# Reading a nanobody interface, side chain by side chain

A tryptophan on a β-strand is the landmark of this site, which also takes in acidic loops and a lysine-bearing helix. The target is cofactor assembly of complex C subunit B from *Prochlorococcus*, and the binder is a 118-residue nanobody.

Target: MIILCLVNAIAIDELSPSIQRSELIAALSSVSILLVGYLQKQVSINKPKKAVLEGTEAFYINAELPEILKNELAWGSKMILTATASSNIIIYYENKIVLKRGLFSTSVNSFKPGKTCISTSKSGKYISLVNTKYYPDKDEFESIVKNLPSLIVVPISTDGWIIVGGWSERCFTKSDEIWIEGWTKKLESIIING

Starting nanobody: EVQLVESGGGLVQAGGSLRLSCAASGFTVSTKAMGWYRQAPGKQRVVVASIFPGDYTDYPDSVKGRFTISRDNAKNTVYLQMNSLKPEDTAVYYCAKLVRGRYDADHWGQGTQVTVSS

Backbone model:
Amino acid sequence: MIILCLVNAIAIDELSPSIQRSELIAALSSVSILLVGYLQKQVSINKPKKAVLEGTEAFYINAELPEILKNELAWGSKMILTATASSNIIIYYENKIVLKRGLFSTSVNSFKPGKTCISTSKSGKYISLVNTKYYPDKDEFESIVKNLPSLIVVPISTDGWIIVGGWSERCFTKSDEIWIEGWTKKLESIIING
Amino acid sequence: EVQLVESGGGLVQAGGSLRLSCAASGFTVSTKAMGWYRQAPGKQRVVVASIFPGDYTDYPDSVKGRFTISRDNAKNTVYLQMNSLKPEDTAVYYCAKLVRGRYDADHWGQGTQVTVSS
């Protein structure tokens, strides 16, 4: 990553300063995301114990989606699962699950959006549940994985939701939340434009 | 072309019932968030029912238990069943397609008048 950013900066001649600035911003953003992910892994060795989660690994992308969207889902879901302390990611869109990746209960296909998901659609803002232990509406997510200790819900307009579950309480940083929200906006743009 | 056409409004006595229909074309109602709004004379248009993908419904306290939103996917139609009507429910009722993770709407019907007499 760092080497590729440097090669790209060197390879672009000084023909267009605005292009150079945009590429530097993109390179710095990429490096920052990787550094945050790396630091989180280093710190988590002596950090909150992972919950004991029961489930089966799965990877599913709805085959009827446009190729651009399928490719983005495959790449982005892998990045989230490897760069954050997430145990699973699921996307519900237009009455169906369009992405499942990670650890899931056998009942995951019965998932339906409930009060928490709808509240994000109403506010237009994501919700981050750093500890689900006493959350009154936690049953909404039990079909995904039982006793999921933390999760993030990001709305896709009023038509869908991205739900990212964590391995432990408080395992998602603010940077993780912002990155996941940003990726959701990119997906929404692809859906609208594509 | 997205079009929403409301029907079923009229005059009804207090305590009565009325069912509004919203025929949609240009999109599929089952996959989108839909809502019913009302506007009394001189007042802002307010939501009275919404239905989201997965068939989650939501109502303000003023109509909860009296109003029911539903849809018939085969007819591509959204309904509002209004029971135990009160004079305060008198308004123009609008069907709307919701967008952008909020109660914002990008398409509205023409509206149908509901009048509840005492």
């Amino acid at each position: 990553m760092i080497i590729l950013c440097l090669v790209n900066a060197i390879a672009i001649d000084e023909l267009s300063p605005s292009i150079q600035r945009s590429e530097l911003i993109a390179a710095l953003s990429s490096v920052s995301i990787l550094l945050v992910g790396y630091l989180q892994k280093q710190v988590s060795i002596n950090k909150p114990k992972k919950a004991v989660l029961e489930g089966t690994e799965a990877f599913y992308i709805n085959a009827e989606l446009p190729e651009i969207l399928k490719n983005e889902l495959a790449w982005g879901s892998k990045m989230i699962l490897t760069a954050t302390a997430s145990s699973n990611i699921i996307i519900y869109y237009e009455n169906k699950i369009v992405l499942k990746r990670g650890l899931f209960s056998t009942s995951v296909n019965s998932f339906k959006p409930g009060k928490t998901c709808i509240s994000t659609s109403k506010s237009g803002k994501y919700i981050s549940l750093v500890n689900t232990k006493y959350y009154p509406d936690k049953d909404e997510f039990e079909s995904i994985v039982k006793n999921l200790p933390s999760l993030i819900v990001v709305p896709i307009s009023t038509d869908g939701w991205i739900i990212v579950g964590g391995w432990s309480e408080r395992c998602f940083t603010k940077s993780d939340e912002i990155w996941i929200e940003g990726w959701t906006k990119k997906l929404e743009s692809i859906i609208i434009n594509g | 072309e997205v079009q929403l056409v409301e029907s079923g409004g009229g005059l009804v006595q207090a305590g009565g019932s009325l069912r509004l229909s919203c025929a949609a074309s240009g999109f599929t109602v089952s996959t989108k968030a839909m809502g019913w709004y009302r506007q009394a004379p001189g007042k802002q248009r307010v939501v009275v029912a919404s239905i989201f993908p997965g068939d989650y419904t939501d109502y303000p306290d003023s109509v909860k238990g009296r109003f029911t939103i539903s849809r018939d996917n085969a007819k591509n139609t959204v309904y509002l069943q209004m029971n135990s009507l009160k004079p305060e429910d008198t308004a123009v009722y609008y069907c709307a397609k919701l967008v952008r993770g909020r109660y914002d709407a990008d398409h509205w019907g023409q509206g149908t008048q509901v009048t509840v007499s005492s």

All structures and mutational effects here come from computation, with no experiment behind them. Numbering runs sequentially along each chain, not by an antibody scheme.

At the outset, the nanobody's CDR1 meets the target's loops, with binder K32 forming salt bridges to target E94 and D159. CDR2 stretches from the target's tryptophan, W161, to its helix at I118 and K122. Each variant is made from the parent sequence, meaning the best design so far. Mutated residues always belong to the binder, and the partners they touch to the target.

## 1. P53L

P53 in CDR2 rests against D159 and W161. Against the target, the P53L variant is predicted to perform worse than the parent sequence. It has no reliable placement, so its contacts are unknown, but leucine may be too bulky for the space that proline occupies.

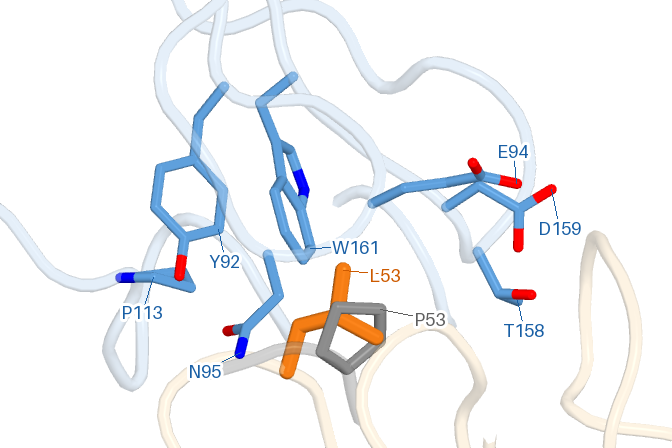
P53L, with the old side chain in gray, the new one in orange, and target residues including D159 and W161 in blue. In every panel, a dashed line is a polar contact in that particular model; the description keeps to bonds found in a majority of the models.

## 2. T31Y+F52H+G54F

T31 in CDR1 touches E94, while in CDR2 F52 lies on I118 and G54 makes a backbone hydrogen bond to N95. These mutations send predicted binding sharply down. No convincing pose emerges. The added rings could crowd the target's loop, or histidine could be too polar for I118, but the effects cannot be separated.

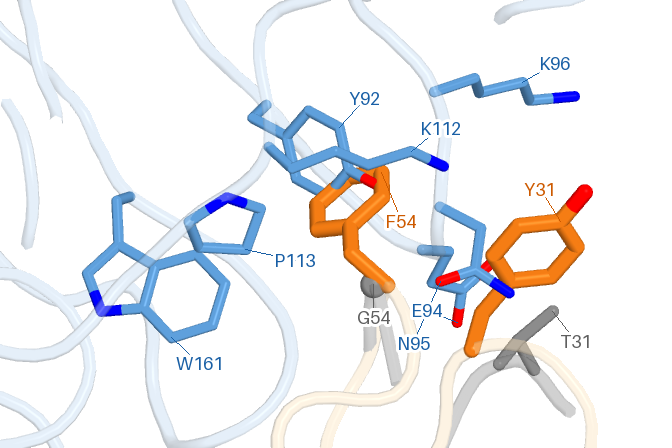
G54F+T31Y laid onto the earlier pose, near target E94, N95 and W161.

## 3. Y103D

Y103 in CDR3 only grazes K122. Y103D probably leaves the binder holding the target more tightly, according to the prediction, and it is carried forward.

The aspartate itself finds no stable partner. Elsewhere, binder A33 gains a backbone hydrogen bond to T158, while S30 and G54 lose theirs to N95 and Y56 leaves G114. The nanobody may settle differently, though these contacts do not really explain the gain.

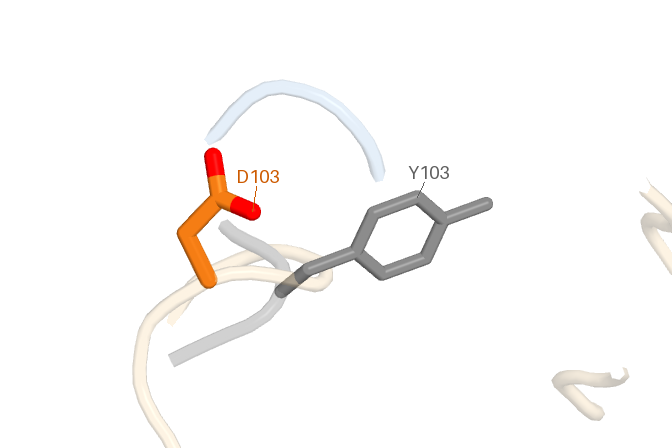
Y103D, with the old binder laid onto the new pose and no target residue close enough to draw.

## 4. V29F+R102T+D103Y

Neither V29 in CDR1 nor D103 in CDR3 has a lasting contact, but R102 hydrogen-bonds to K122, backbone to backbone. With these mutations, predicted binding weakens greatly. The complex cannot be placed with confidence. Threonine could in principle keep a backbone bond, so an altered loop shape or the reversal of Y103D may be responsible.

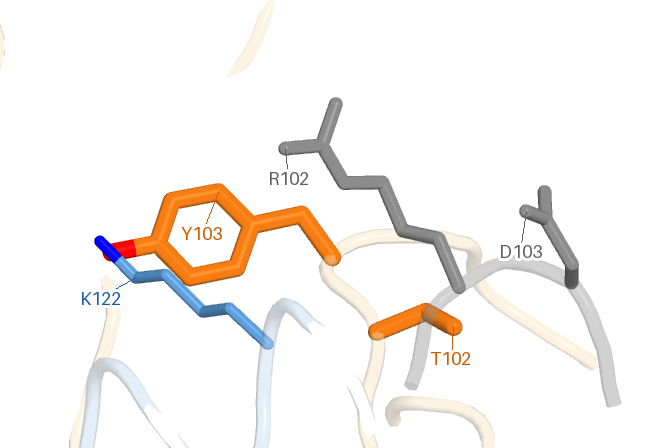
R102T+D103Y beside target K122.

## 5. F52L+D58T+R100L

In the parent sequence, F52 now covers I118, S121 and K122, D58 in CDR2 brushes K122, and R100 in CDR3 forms a salt bridge with E188. The variant is predicted to perform far worse. Its pose is uncertain. Leucine cannot replace arginine's charge or phenylalanine's flat face, and either loss could matter.

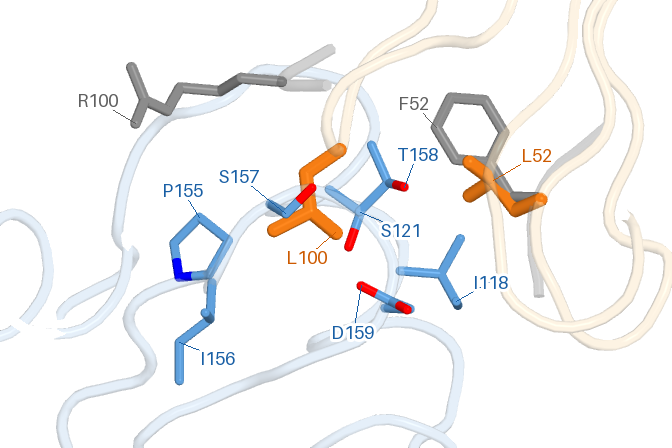
R100L+F52L laid onto the earlier pose, near target I118, S121, P155 and S157.

## 6. F52T

Here F52, the ring lying against I118, S121 and K122, changes alone. F52T brings computed binding far below that of the parent sequence. No dependable pose remains. A small, β-branched threonine presumably cannot cover the stretch of helix that the ring does.

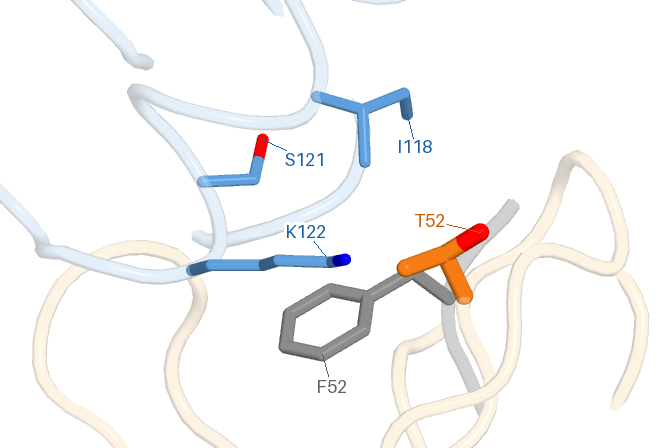
F52T laid onto the earlier pose, facing target I118, S121 and K122.

## 7. Y56D+D58Y+G101Y

Y56 in CDR2 leans on K115 and I118, D58 skims K122, and G101 in CDR3 shares a main-chain hydrogen bond with S121. These mutations are expected to leave the binder holding the target much less tightly. There is no trustworthy pose to inspect. Glycine lets backbones approach closely, so tyrosine at 101 may obstruct that approach, although the CDR2 changes could also contribute.

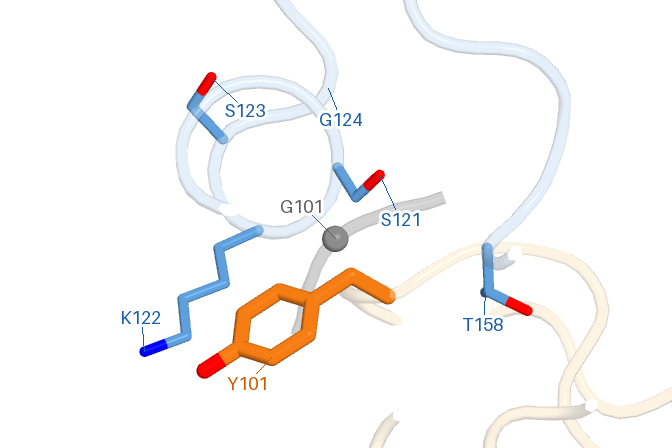
G101Y near target S121, K122, S123 and G124.

## 8. A33N+F52E+D58E

A33 in CDR1 sits against T158 and makes a backbone hydrogen bond to it, F52 covers the helix, and D58 just reaches K122. With these mutations, modelled binding weakens severely. The binder finds no clear position. Burying glutamate against I118 would plausibly be costly, and asparagine may fit poorly beside T158.

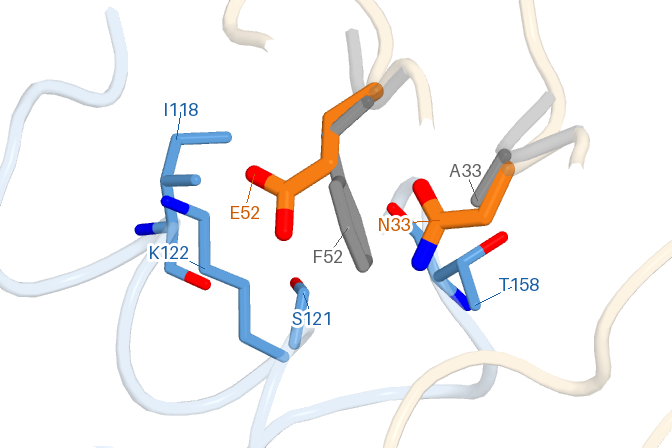
F52E+A33N laid onto the earlier pose, with target I118, S121, K122 and T158.

## 9. A33G+P53L+D103Y

A33 engages T158, P53 touches D159, and D103 has no regular partner. Against the target, this variant is predicted to do far worse than the parent sequence. Its placement is unresolved. Leucine at 53 and tyrosine at 103 have each been the poorer choice in single comparisons, so the loss need not come from removing alanine's methyl group.

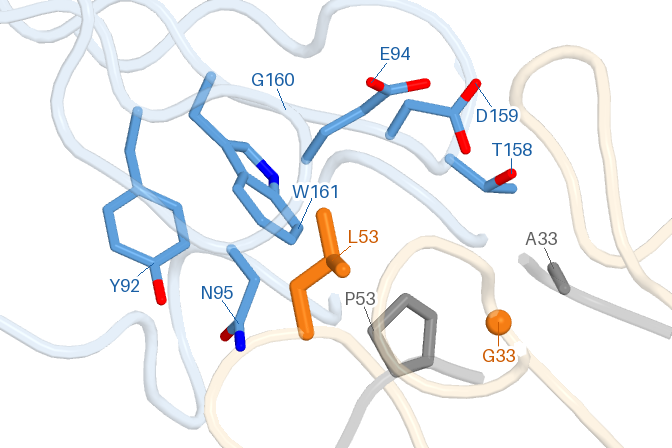
P53L+A33G near target T158, D159 and W161.

## 10. F52Q+P53M+V99T

F52 lies along the helix, P53 meets D159, and V99 in CDR3 makes a backbone hydrogen bond to S157. On mutating them, predicted binding drops steeply. Again the pose is unreliable. Losing the ring at 52 and lengthening residue 53 both echo earlier setbacks, while V99T cannot be judged separately.

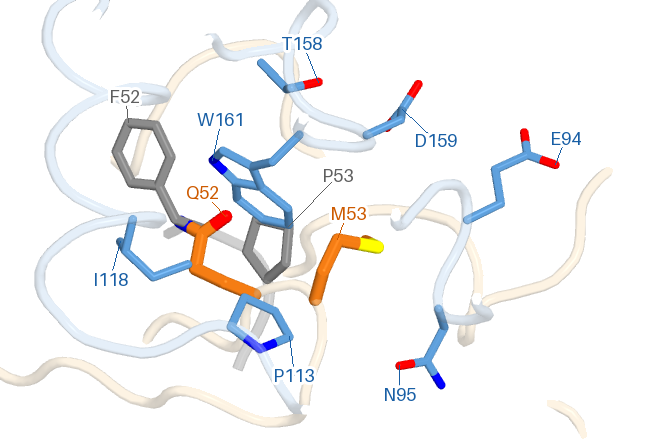
P53M+F52Q among target I118, T158, D159 and W161.

## 11. F52W

The parent sequence still carries only Y103D, and its F52 contacts I118, S121 and K122. F52W is expected to leave the binder gripping the target much more tightly, and it is kept.

Tryptophan retains those partners and also reaches T158. Binder T31 now nestles against D159 and hydrogen-bonds to it, Y56 regains G114, and V99 loses its backbone bond to S157. The larger indole probably fills the space between helix and loop better, which would also explain why threonine does poorly here.

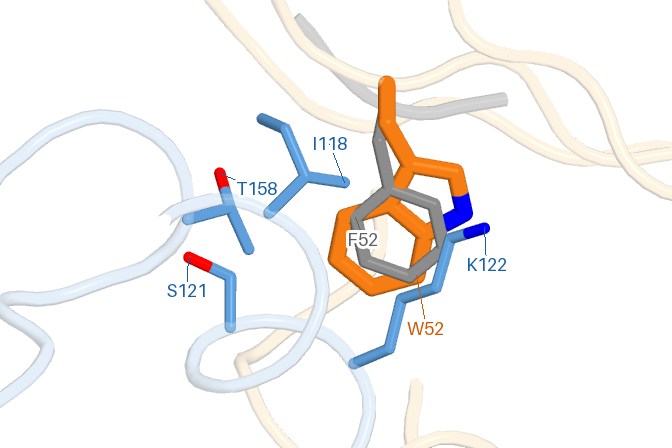
F52W with target I118, S121, K122 and T158.

## 12. A33G+W52F+Y56F

A33 rests on T158, W52 spans helix and loop, and Y56 lies over G114, K115 and I118. With these mutations, predicted binding weakens markedly.

This time the contacts can be read. G33 keeps the backbone bond to T158 but loses the packing, F52 touches S121, K122 and T158 but not I118, and F56 retains only I118. Binder T31 also lets go of N95 and D159. New backbone bonds from T57 to K122 and V99 to S157, and contact between P53 and T158, apparently cannot offset the looser fit.

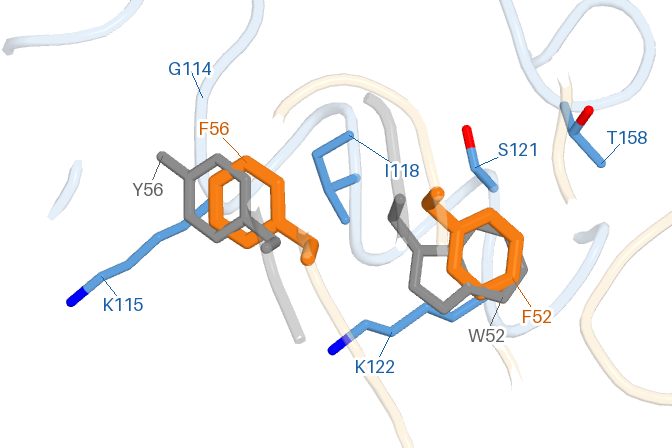
W52F+Y56F near target G114, K115, I118 and T158.

## 13. T31S+P53A+Y56S

T31 touches E94, N95 and D159, hydrogen-bonding to the last. P53 contacts I118, D159 and W161, and Y56 covers G114, K115 and I118. The variant is predicted to perform better than the parent sequence, and all three mutations are carried forward.

S31 keeps its hold on D159, A53 sits on W161, and S56 touches I118 while adding a hydrogen bond to K122. Binder K32 gains packing against E94, and W52 slips off I118. Smaller side chains may let the loops seat more comfortably, but no single mutation can take the credit.

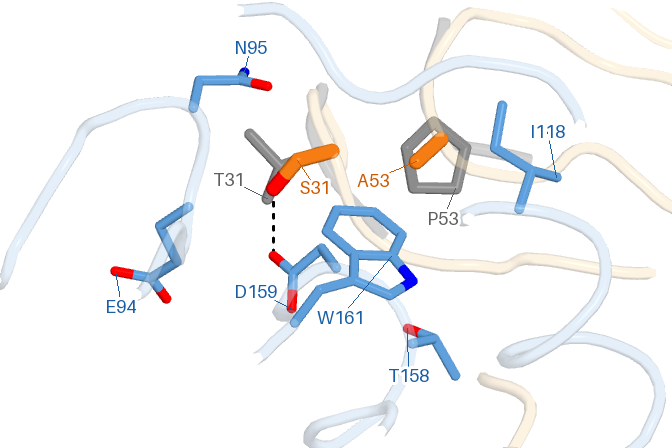
T31S+P53A near target E94, N95, D159 and W161.

## 14. G54K

G54 in CDR2 makes only glancing contact with I118. G54K leaves predicted binding about level, so the parent sequence stays. The lysine lies against I118, apparently for no net benefit, and its flexibility may be why it is tolerated.

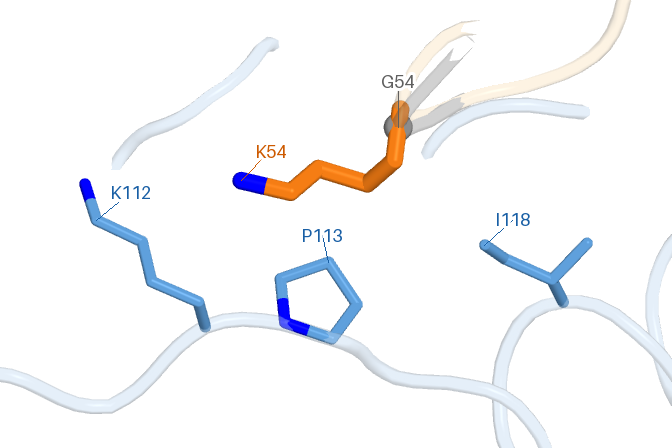
G54K beside target K112, P113 and I118.

## 15. S31T+W52F+D58T

S31 hydrogen-bonds to D159, W52 presses on S121, K122 and T158, and D58 now forms a salt bridge with K122. These mutations are expected to leave the binder attached far less tightly. No credible pose results. Shrinking the ring and removing the charge are the likelier causes, since threonine at 31 is accommodated in earlier parent sequences.

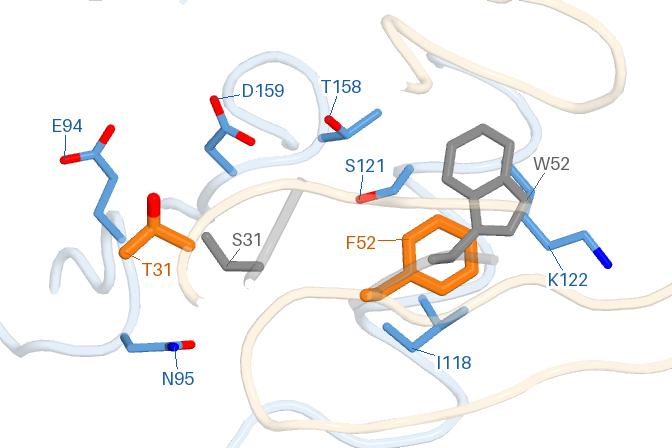
W52F+S31T near target S121, K122, T158 and D159.

## What this target wants

The best design is variant 13, which carries T31S+F52W+P53A+Y56S+Y103D. It is predicted to bind far better than the starting nanobody, and its interface is modelled with confidence.

Final nanobody: EVQLVESGGGLVQAGGSLRLSCAASGFTVSSKAMGWYRQAPGKQRVVVASIWAGDSTDYPDSVKGRFTISRDNAKNTVYLQMNSLKPEDTAVYYCAKLVRGRDDADHWGQGTQVTVSS

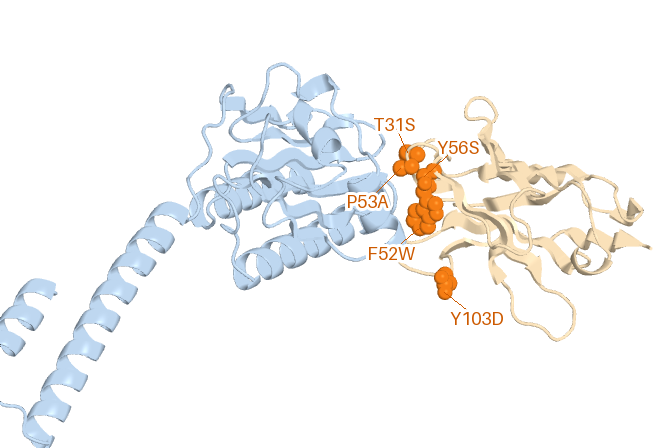
The final complex, with the target in pale blue, the binder in pale orange, and side chains that differ from the start as orange spheres.

The predictions most clearly favor a large aromatic residue at binder position 52, where tryptophan links the target's S121 and K122 to T158. Around it they favor compact side chains: alanine at 33 against T158, alanine at 53 against W161, and serines at 31 and 56 hydrogen-bonding to D159 and K122. The evidence for these comes mostly from combined mutations.

Complementary charges complete the modelled interface, with binder K32 paired to E94 and D159, D58 to K122, and R100 to E188, while binder G101 meets the backbone of S121. Aspartate is preferred to tyrosine at 103, for no evident structural reason.

The predictions argue against a smaller residue at 52 or a bulky one at 53. More tentatively, they discourage removing the salt bridges or adding rings at 31, 54 and 101.